Mutating a minibinder against the IS66 accessory protein TnpB

Our target is the bacterial IS66 family insertion sequence element accessory protein TnpB.

Here is its sequence, which may be a single domain: MRATSSFSEIYLYRPHVDMRKSINGLSQIVAEELKQNPCEGGLFVFISRDRATLKTLSWDNSGFALWRKRLEKEKFHWLKSTLEDSLAISYEQLDLLLSGLDIEKVKPHEKLSFQVFS

And here is our starting minibinder: GARRRRLEIPVLERGRSRRALAEVSWEVSDGVLRLRIRPADPDADVDFDDLAPGATSQEVYDRGDEYVLLIPAESRAARALLERLRR

The two are predicted to dock like this:
């Protein structure tokens, strides 16, 4: 599993996505909806309608990589006040999101966190 | 070490779940079950969520005519898959 700090850019795709979409379906969203090249080193983050499943798509020079995380009892906190179809975030914000925190409410300077996954 | 078997895996065809044959090899290392999946039909749309339904995380790499799936070895999905692969 690559660390989140290894990606040049991280984008959240705000609209909910049918999580039966896999690599081809998600790369098509990047190309056609976001008008970006999915092979240029960005990490793209997608959320299910019930917010229990999150998928990421990246390119690692040999092919696409798809990562999935599913919460059994909780839901990811997702974008509520953002109207854009994509939001660029930092790797620290991604780590907070993956830890179950709400990146629209957490102030980055108030607490050091120790992230063990990714 | 790596082992090899043919088994039926879930695939999607026009939104319907179907079974298809694939050659699967696997190994367990460093807490991870690694599967190399080569569907008999290279255009098959493998349903990884149904293949490993108890995994709280998974990682898939598309390598052309095969996929590499990584899931935690202690997950329910890994235990269920290993039972199928060892029969």
């Amino acid at each position: 599993m690559r660390a989140t700090s290894s990606f040049s850019e991280i984008y959240l795709y705000r609209p909910h996505v049918d999580m039966r979409k896999s690599i081809n379906g998600l790369s098509q969203i990047v190309a056609e909806e976001l008008k970006q090249n999915p092979c240029e080193g960005g990490l793209f983050v997608f959320i299910s309608r019930d917010r229990a499943t999150l998928k990421t798509l990246s390119w690692d020079n040999s092919g696409f990589a798809l990562w999935r995380k599913r919460l059994e009892k909780e839901k990811f906190h997702w974008l509520k006040s953002t109207l854009e179809d994509s939001l660029a975030i930092s790797y620290e914000q991604l780590d907070l999101l993956l830890s179950g925190l709400d990146i629209e409410k957490v102030k980055p300077h108030e607490k050091l966190s120790f992230q063990v996954f990714s | 070490g790596a082992r090899r078997r043919r088994l039926e895996i879930p695939v999607l065809e026009r939104g319907r779940s179907r079974r298809a044959l694939a050659e699967v090899s696997w190994e367990v290392s460093d807490g991870v079950l690694r599967l190399r999946i080569r569907p008999a039909d290279p255009d098959a749309d493998v349903d990884f969520d149904d293949l490993a339904p108890g995994a709280t995380s998974q990682e898939v790499y598309d390598r052309g005519d095969e996929y590499v799936l990584l899931i935690p070895a202690e997950s329910r999905a890994a235990r269920a898959l290993l039972e199928r692969l060892r029969r």

Every structure and every effect on binding that follows is a computed best guess, and none has been measured.

We begin with arginine in place of the binder's Gln58. This variant, modelled in complex with the target, is seemingly a far weaker binder. Gln58, on the binder's fourth strand, lies against the target's Arg68, and their backbones are hydrogen bonded. With arginine, the model cannot place the binder reliably. Perhaps another positive charge is unwelcome beside the target's Lys55 and Arg68. The starting design remains our baseline, the best so far.

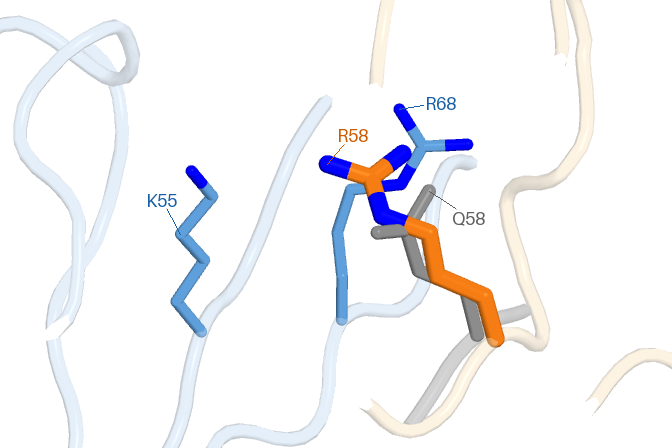
Arginine in place of Gln58, overlaid on the earlier pose near target Lys55 and Arg68, with the old side chain gray, the new one orange and target residues blue. Only one of the repeated predictions is pictured each time, with dashes for its possible hydrogen bonds; the text follows the consensus of the predictions, so the two can differ.

When tryptophan in place of Asp49 and threonine in place of Arg63 enter the baseline, predicted binding is greatly weakened. Both original loop residues make salt bridges, Asp49 with the target's Lys55 and Arg68, and Arg63 with its Asp60. Neither replacement is charged, and no convincing complex emerges. We cannot divide the blame, and we keep neither.

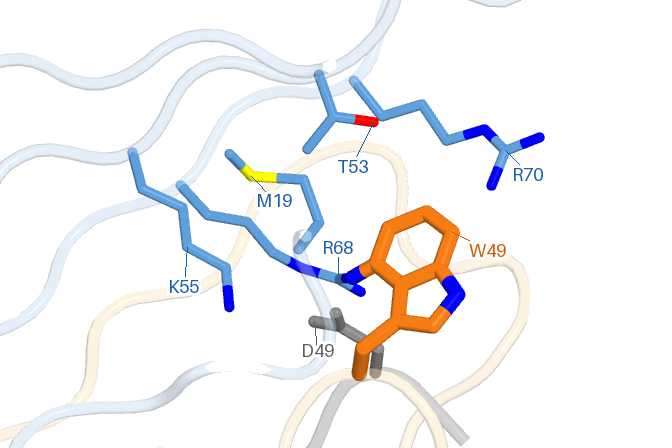
Tryptophan in place of Asp49, with target Met19, Thr53, Lys55, Arg68 and Arg70.

The form with glutamate in place of Asp45 is predicted to grip the target more tightly. The aspartate, in a binder loop, has no steady partner. Glutamate is one carbon longer, apparently enough to nestle against the target's Ser22 and Asn24 and to hydrogen bond with Ser22 and the backbone of Ile23 and Asn24. Elsewhere, binder Asp47 gains a salt bridge to target Arg20, while binder Glu59 slips off target Met1. This becomes the baseline.

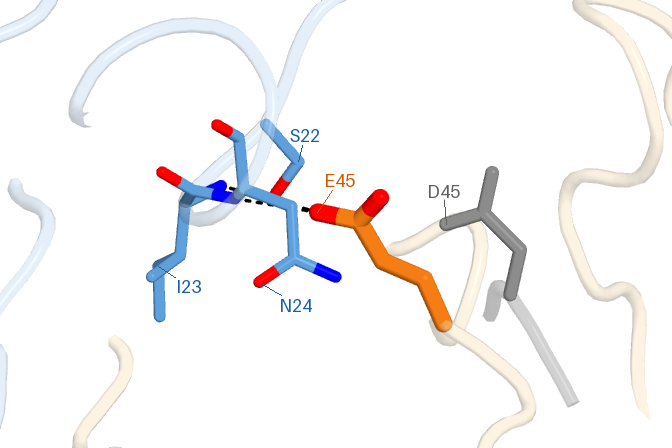
Glutamate in place of Asp45, with target Ser22, Ile23 and Asn24.

Per the model, leucine in place of Glu45 together with glycine in place of Asp49 probably impairs recognition severely. Leucine's side chain cannot make the hydrogen bonds we just gained, and glycine offers no charge to the target's Lys55 and Arg68. Either loss might explain why the binder finds no dependable position. The baseline stands.

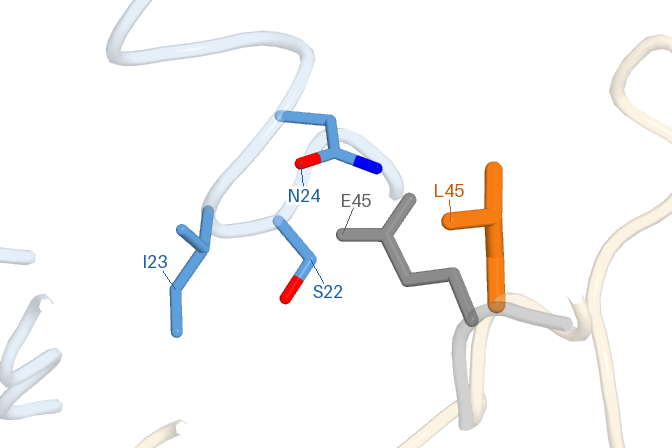
Leucine in place of Glu45, with target Ser22, Ile23 and Asn24.

Next comes aspartate in place of Arg63. Modelled with the target, this design seems a much weaker binder. Arginine pairs with the target's Asp60 and rests on its Ser62, whereas aspartate only grazes Ser62. Binder Glu45 also loses its hold on target Ile23 and Asn24. Presumably, reversing the charge trades attraction to Asp60 for repulsion. We keep the arginine.

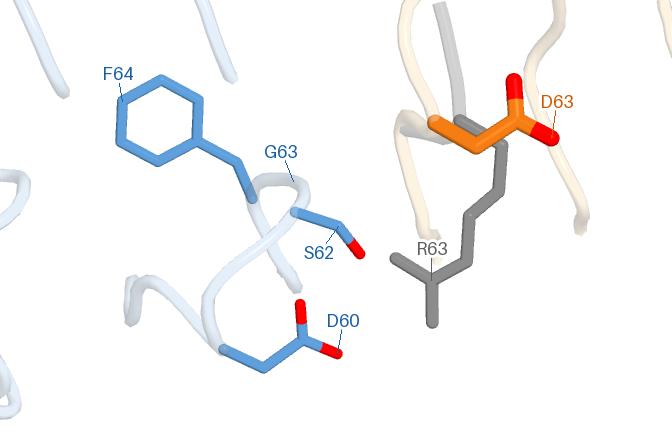
Aspartate in place of Arg63, with target Asp60, Ser62, Gly63 and Phe64.

When we introduce aspartate in place of Ala55 and tryptophan in place of Gln58, computed binding improves. Tryptophan preserves the backbone pairing with target Arg68 and spreads across both Arg68 and Leu66. The new loop aspartate sits against the target's Glu72, despite their like charges. Ala55's backbone hydrogen bond to Arg68 gives way to bonds from binder Gly54 and Thr56.

There are costs, too: binder Asp47 loses target Arg20, binder Thr56 loses its backbone pairing with target Arg70, and binder Asp49 lies less closely against Arg68. The broad ring may outweigh these, but neither mutation is tested alone. Both go into the baseline.

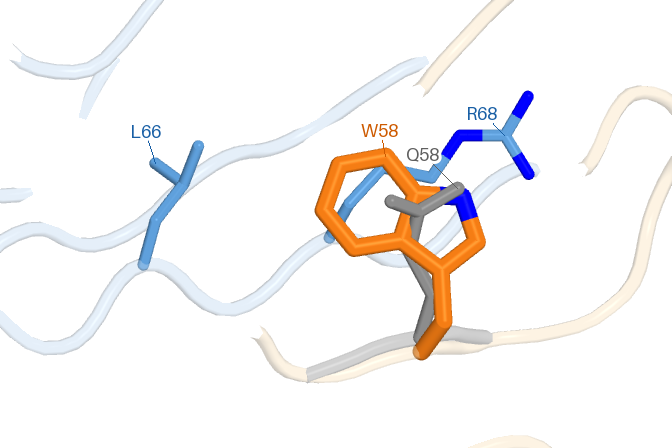
Tryptophan in place of Gln58, with target Leu66 and Arg68.

With isoleucine in place of Leu12 and alanine in place of Asp30, the binder is expected to grip about as tightly as before. On the first strand, leucine brushes the target's Arg20, and isoleucine brushes Arg20 and Ser22. Loop position 30 has no lasting contact either way. Little changes at the interface, and we carry neither forward.

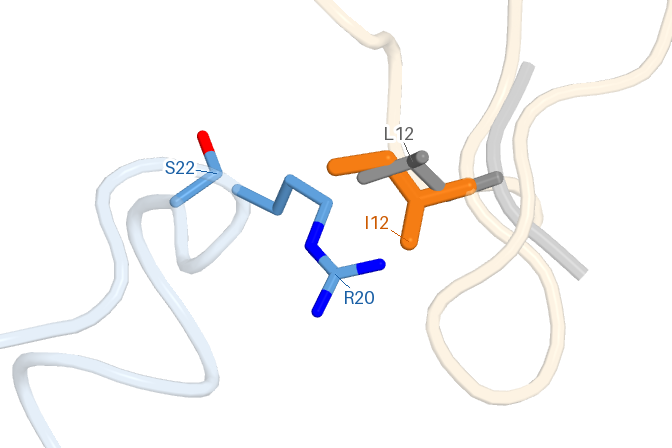
Isoleucine in place of Leu12, with target Arg20 and Ser22.

According to the model, asparagine in place of Asp65 probably leaves recognition intact. Neither side chain engages the target steadily from this binder loop, which may be why removing the charge matters so little. We stay with the baseline.

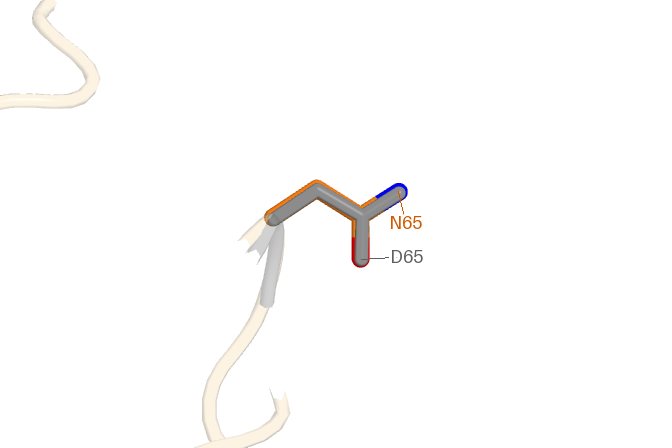
Asparagine in place of Asp65, with no target residue near enough to draw.

Now take leucine in place of Glu59 and aspartate in place of Tyr61, both on the fourth strand. In the modelled complex, this variant is seemingly a weaker binder. In the current baseline, Glu59 touches the target's Met1 and Trp67 and hydrogen bonds to Met1's backbone; leucine retains only Trp67. Tyr61 covers target Ala65, whereas aspartate brings a negative charge near target Asp60. Binder Arg63 also lets go of target Asp60 and Ser62. Lost packing and repulsion could both contribute, and we drop the pair.

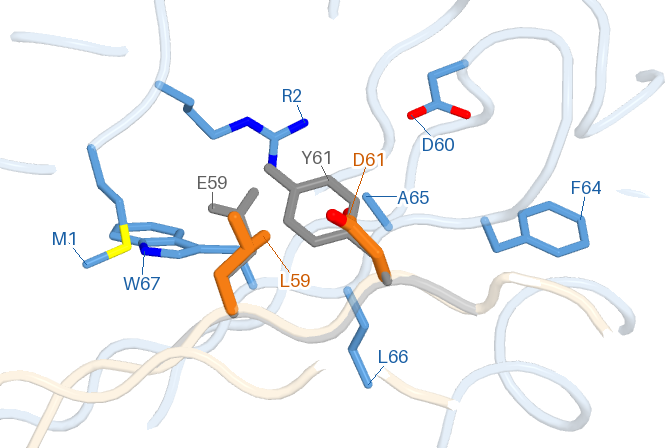
Leucine in place of Glu59 and aspartate in place of Tyr61, with target residues including Met1, Asp60, Ala65 and Trp67.

The next design combines isoleucine in place of Leu12, alanine in place of Asp30, proline in place of Phe48 and isoleucine in place of Leu81. When these enter the baseline, predicted binding improves. Position 12 again only skims the target, loop position 48 grazes target Ser22 before and after, and position 30 and helix position 81 have no steady contacts.

The gains appear elsewhere. Binder Glu45 picks up hydrogen bonds to target Ser22 and Asn24, while packing less against Ser22, and the backbone of binder Ala52 bonds to target Arg68. Proline might stiffen the loop helpfully, but no design isolates it, and the mutated residues' own contacts do not explain the result. All four are carried forward.

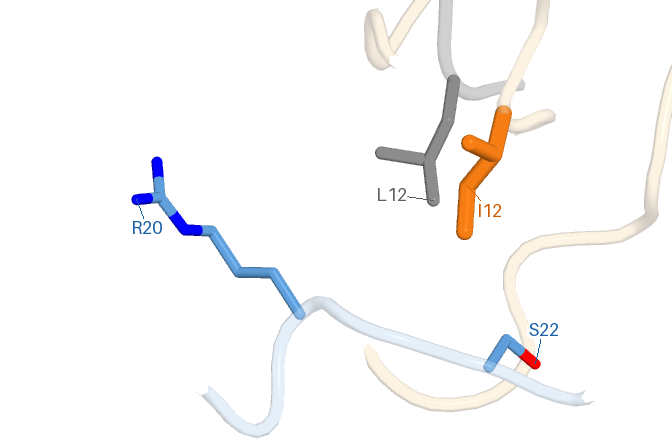
Isoleucine in place of Leu12, beside target Arg20 and Ser22.

The form with leucine in place of Asp49 is predicted to hold the target far less tightly. The salt bridges to target Lys55 and Arg68 vanish, leaving glancing contact with Met19 and Arg68. Binder Gly54 and Thr56 lose their bonds to Arg68, although Thr56 pairs again with target Arg70. Leucine is roughly aspartate's shape, so this single mutation suggests that the charge matters. Asp49 stays.

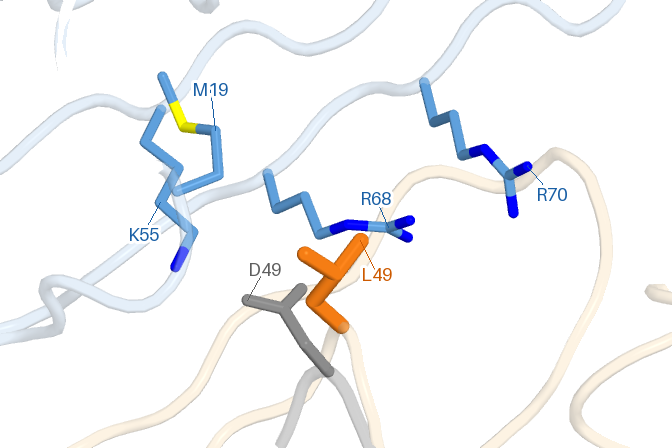
Leucine in place of Asp49, with target Met19, Lys55, Arg68 and Arg70.

Per the model, histidine in place of Glu45 probably harms recognition badly. Glutamate hydrogen bonds across the target's Ser22, Ile23 and Asn24, where a loop enters a helix, while histidine scarcely reaches Asn24. The start of a helix typically exposes backbone NH groups, which would suit a carboxylate better than this ring. We keep glutamate.

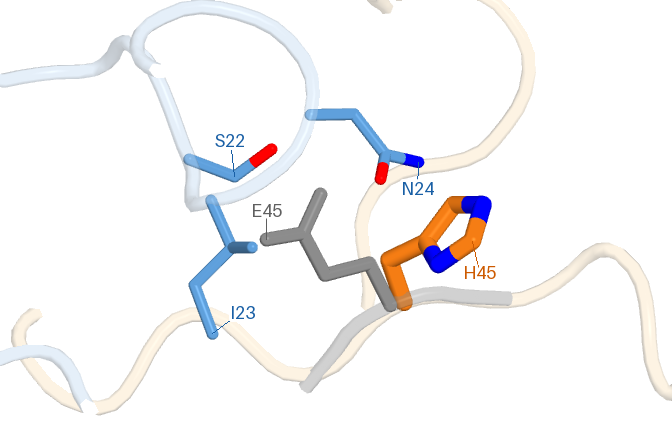
Histidine in place of Glu45, with target Ser22, Ile23 and Asn24.

Consider tyrosine in place of Glu45, glutamine in place of Trp58, and methionine in place of both Tyr61 and Arg63. Modelled with the target, this variant appears to be a far weaker binder. The old side chains supply the hydrogen bonds around target Asn24, the packing against target Lys55, Leu66, Arg68 and Ala65, and the salt bridge to target Asp60. The new design has no trustworthy pose, so we cannot single out a cause. The baseline is unchanged.

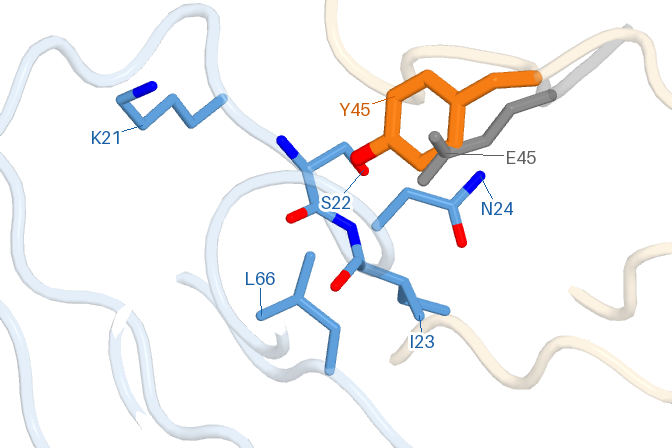
Tyrosine in place of Glu45, overlaid on the earlier pose, with target Lys21, Ser22, Ile23, Asn24 and Leu66.

When arginine in place of Glu45 is introduced, computed binding is sharply weakened. The hydrogen bond network disappears, and only a faint touch on target Asn24 remains. Arginine has plenty of reach, but it donates hydrogen bonds where this site seems to want an acceptor. Glu45 stays.

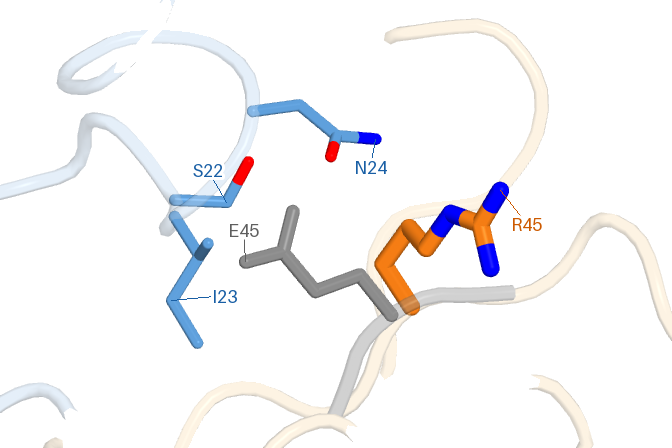
Arginine in place of Glu45, with target Ser22, Ile23 and Asn24.

With tyrosine in place of Glu45 and glutamate in place of Val60, the binder is expected to grip much less tightly. Tyrosine trades the glutamate's network for packing against target Ser22 and a bond to the backbone of target Arg20. On the fourth strand, Glu60 keeps valine's backbone pairing and packing with target Leu66, and adds a hydrogen bond to Ser22 and contact with Ile23.

Meanwhile, binder Asp49 loses target Lys55, binder Ala52 loses target Arg68, and binder Asp55 no longer has target Glu72's charge close by. The new contacts apparently cannot make up for the losses, and a charge between hydrophobic side chains may carry its own cost. We adopt neither mutation.

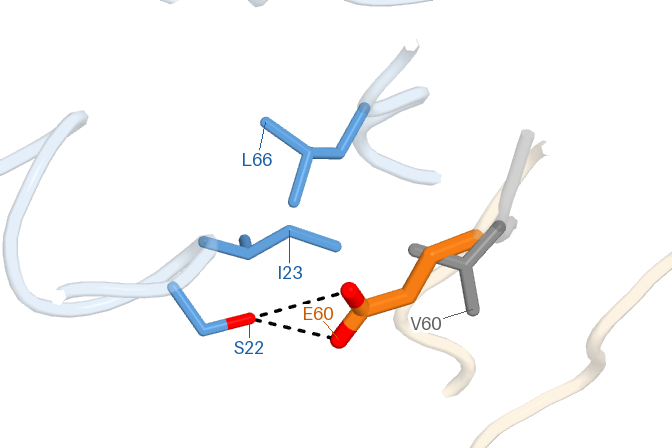
Glutamate in place of Val60, with target Ser22, Ile23 and Leu66.

By the model's account, phenylalanine in place of Asp62 with threonine in place of Arg63 probably impairs recognition greatly. Position 62 keeps its backbone pairing with target Phe64, but threonine loses the salt bridge to target Asp60 and hardly meets target Ser62. Binder Ala52 also loses its bond to target Arg68, while binder Glu45 settles against target Ser22. The earlier single mutation at 63 makes the missing arginine a likely cause, though phenylalanine may contribute. The baseline holds.

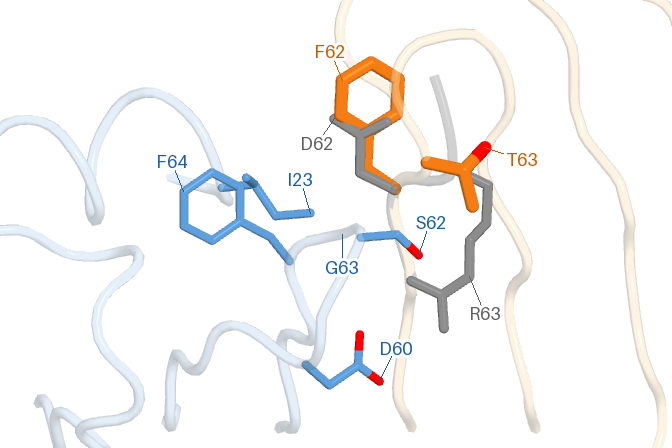
Phenylalanine in place of Asp62 and threonine in place of Arg63, with target Ile23, Asp60, Ser62, Gly63 and Phe64.

Now we have aspartate in place of Glu45, histidine in place of Trp58, phenylalanine in place of Glu59 and leucine in place of Asp62. This variant, modelled in complex, is seemingly a far weaker binder. The original residues engage the target around Asn24, at Met1 and along its strand from Phe64 to Arg68; the replacements yield no reliable arrangement. Shortening residue 45 undoes an earlier gain, but the other mutations may matter as well. None is kept.

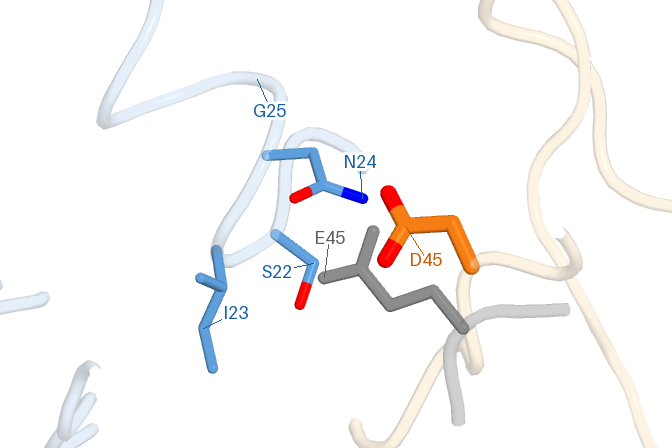
Aspartate in place of Glu45, with target Ser22, Ile23, Asn24 and Gly25.

Our best design overall, then, carries Ile12, Ala30, Glu45, Pro48, Asp55, Trp58 and Ile81. It is predicted to bind far better than the starting design, and its interface is modelled with confidence.

Here is its sequence: GARRRRLEIPVIERGRSRRALAEVSWEVSAGVLRLRIRPADPDAEVDPDDLAPGDTSWEVYDRGDEYVLLIPAESRAARAILERLRR

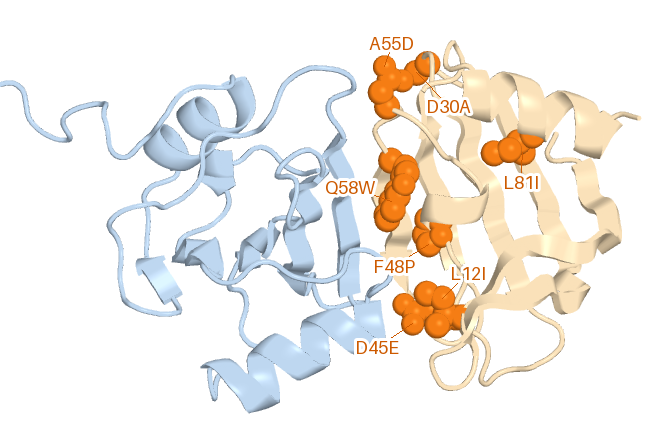
The whole final complex, with the target pale blue, the binder pale orange and side chains that differ from the start as orange spheres.

So what does this target want? The predictions favor a binder strand whose backbone, at positions 58, 60 and 62, pairs with the target's Arg68, Leu66 and Phe64. Along it, binder Trp58 covers target Lys55, Leu66 and Arg68, and binder Glu59, Val60 and Tyr61 meet target Trp67, Leu66 and Ala65 respectively. That suggests aromatics at 58 and 61, glutamate at 59 and a small hydrophobic residue at 60, although the evidence comes from combined mutations. Nearby, the binder's loop offers its backbone at 52, 54 and 56 to target Arg68.

The clearest predicted preferences are for charged side chains on the binder's loops: glutamate at 45, long enough to reach the target's Ser22 through Asn24; aspartate at 49, facing its Lys55 and Arg68; and arginine at 63, facing its Asp60. The predictions argue against shortening or replacing the acid at 45, removing the charge at 49, putting arginine at 58, or bringing an acid close to the target's Asp60.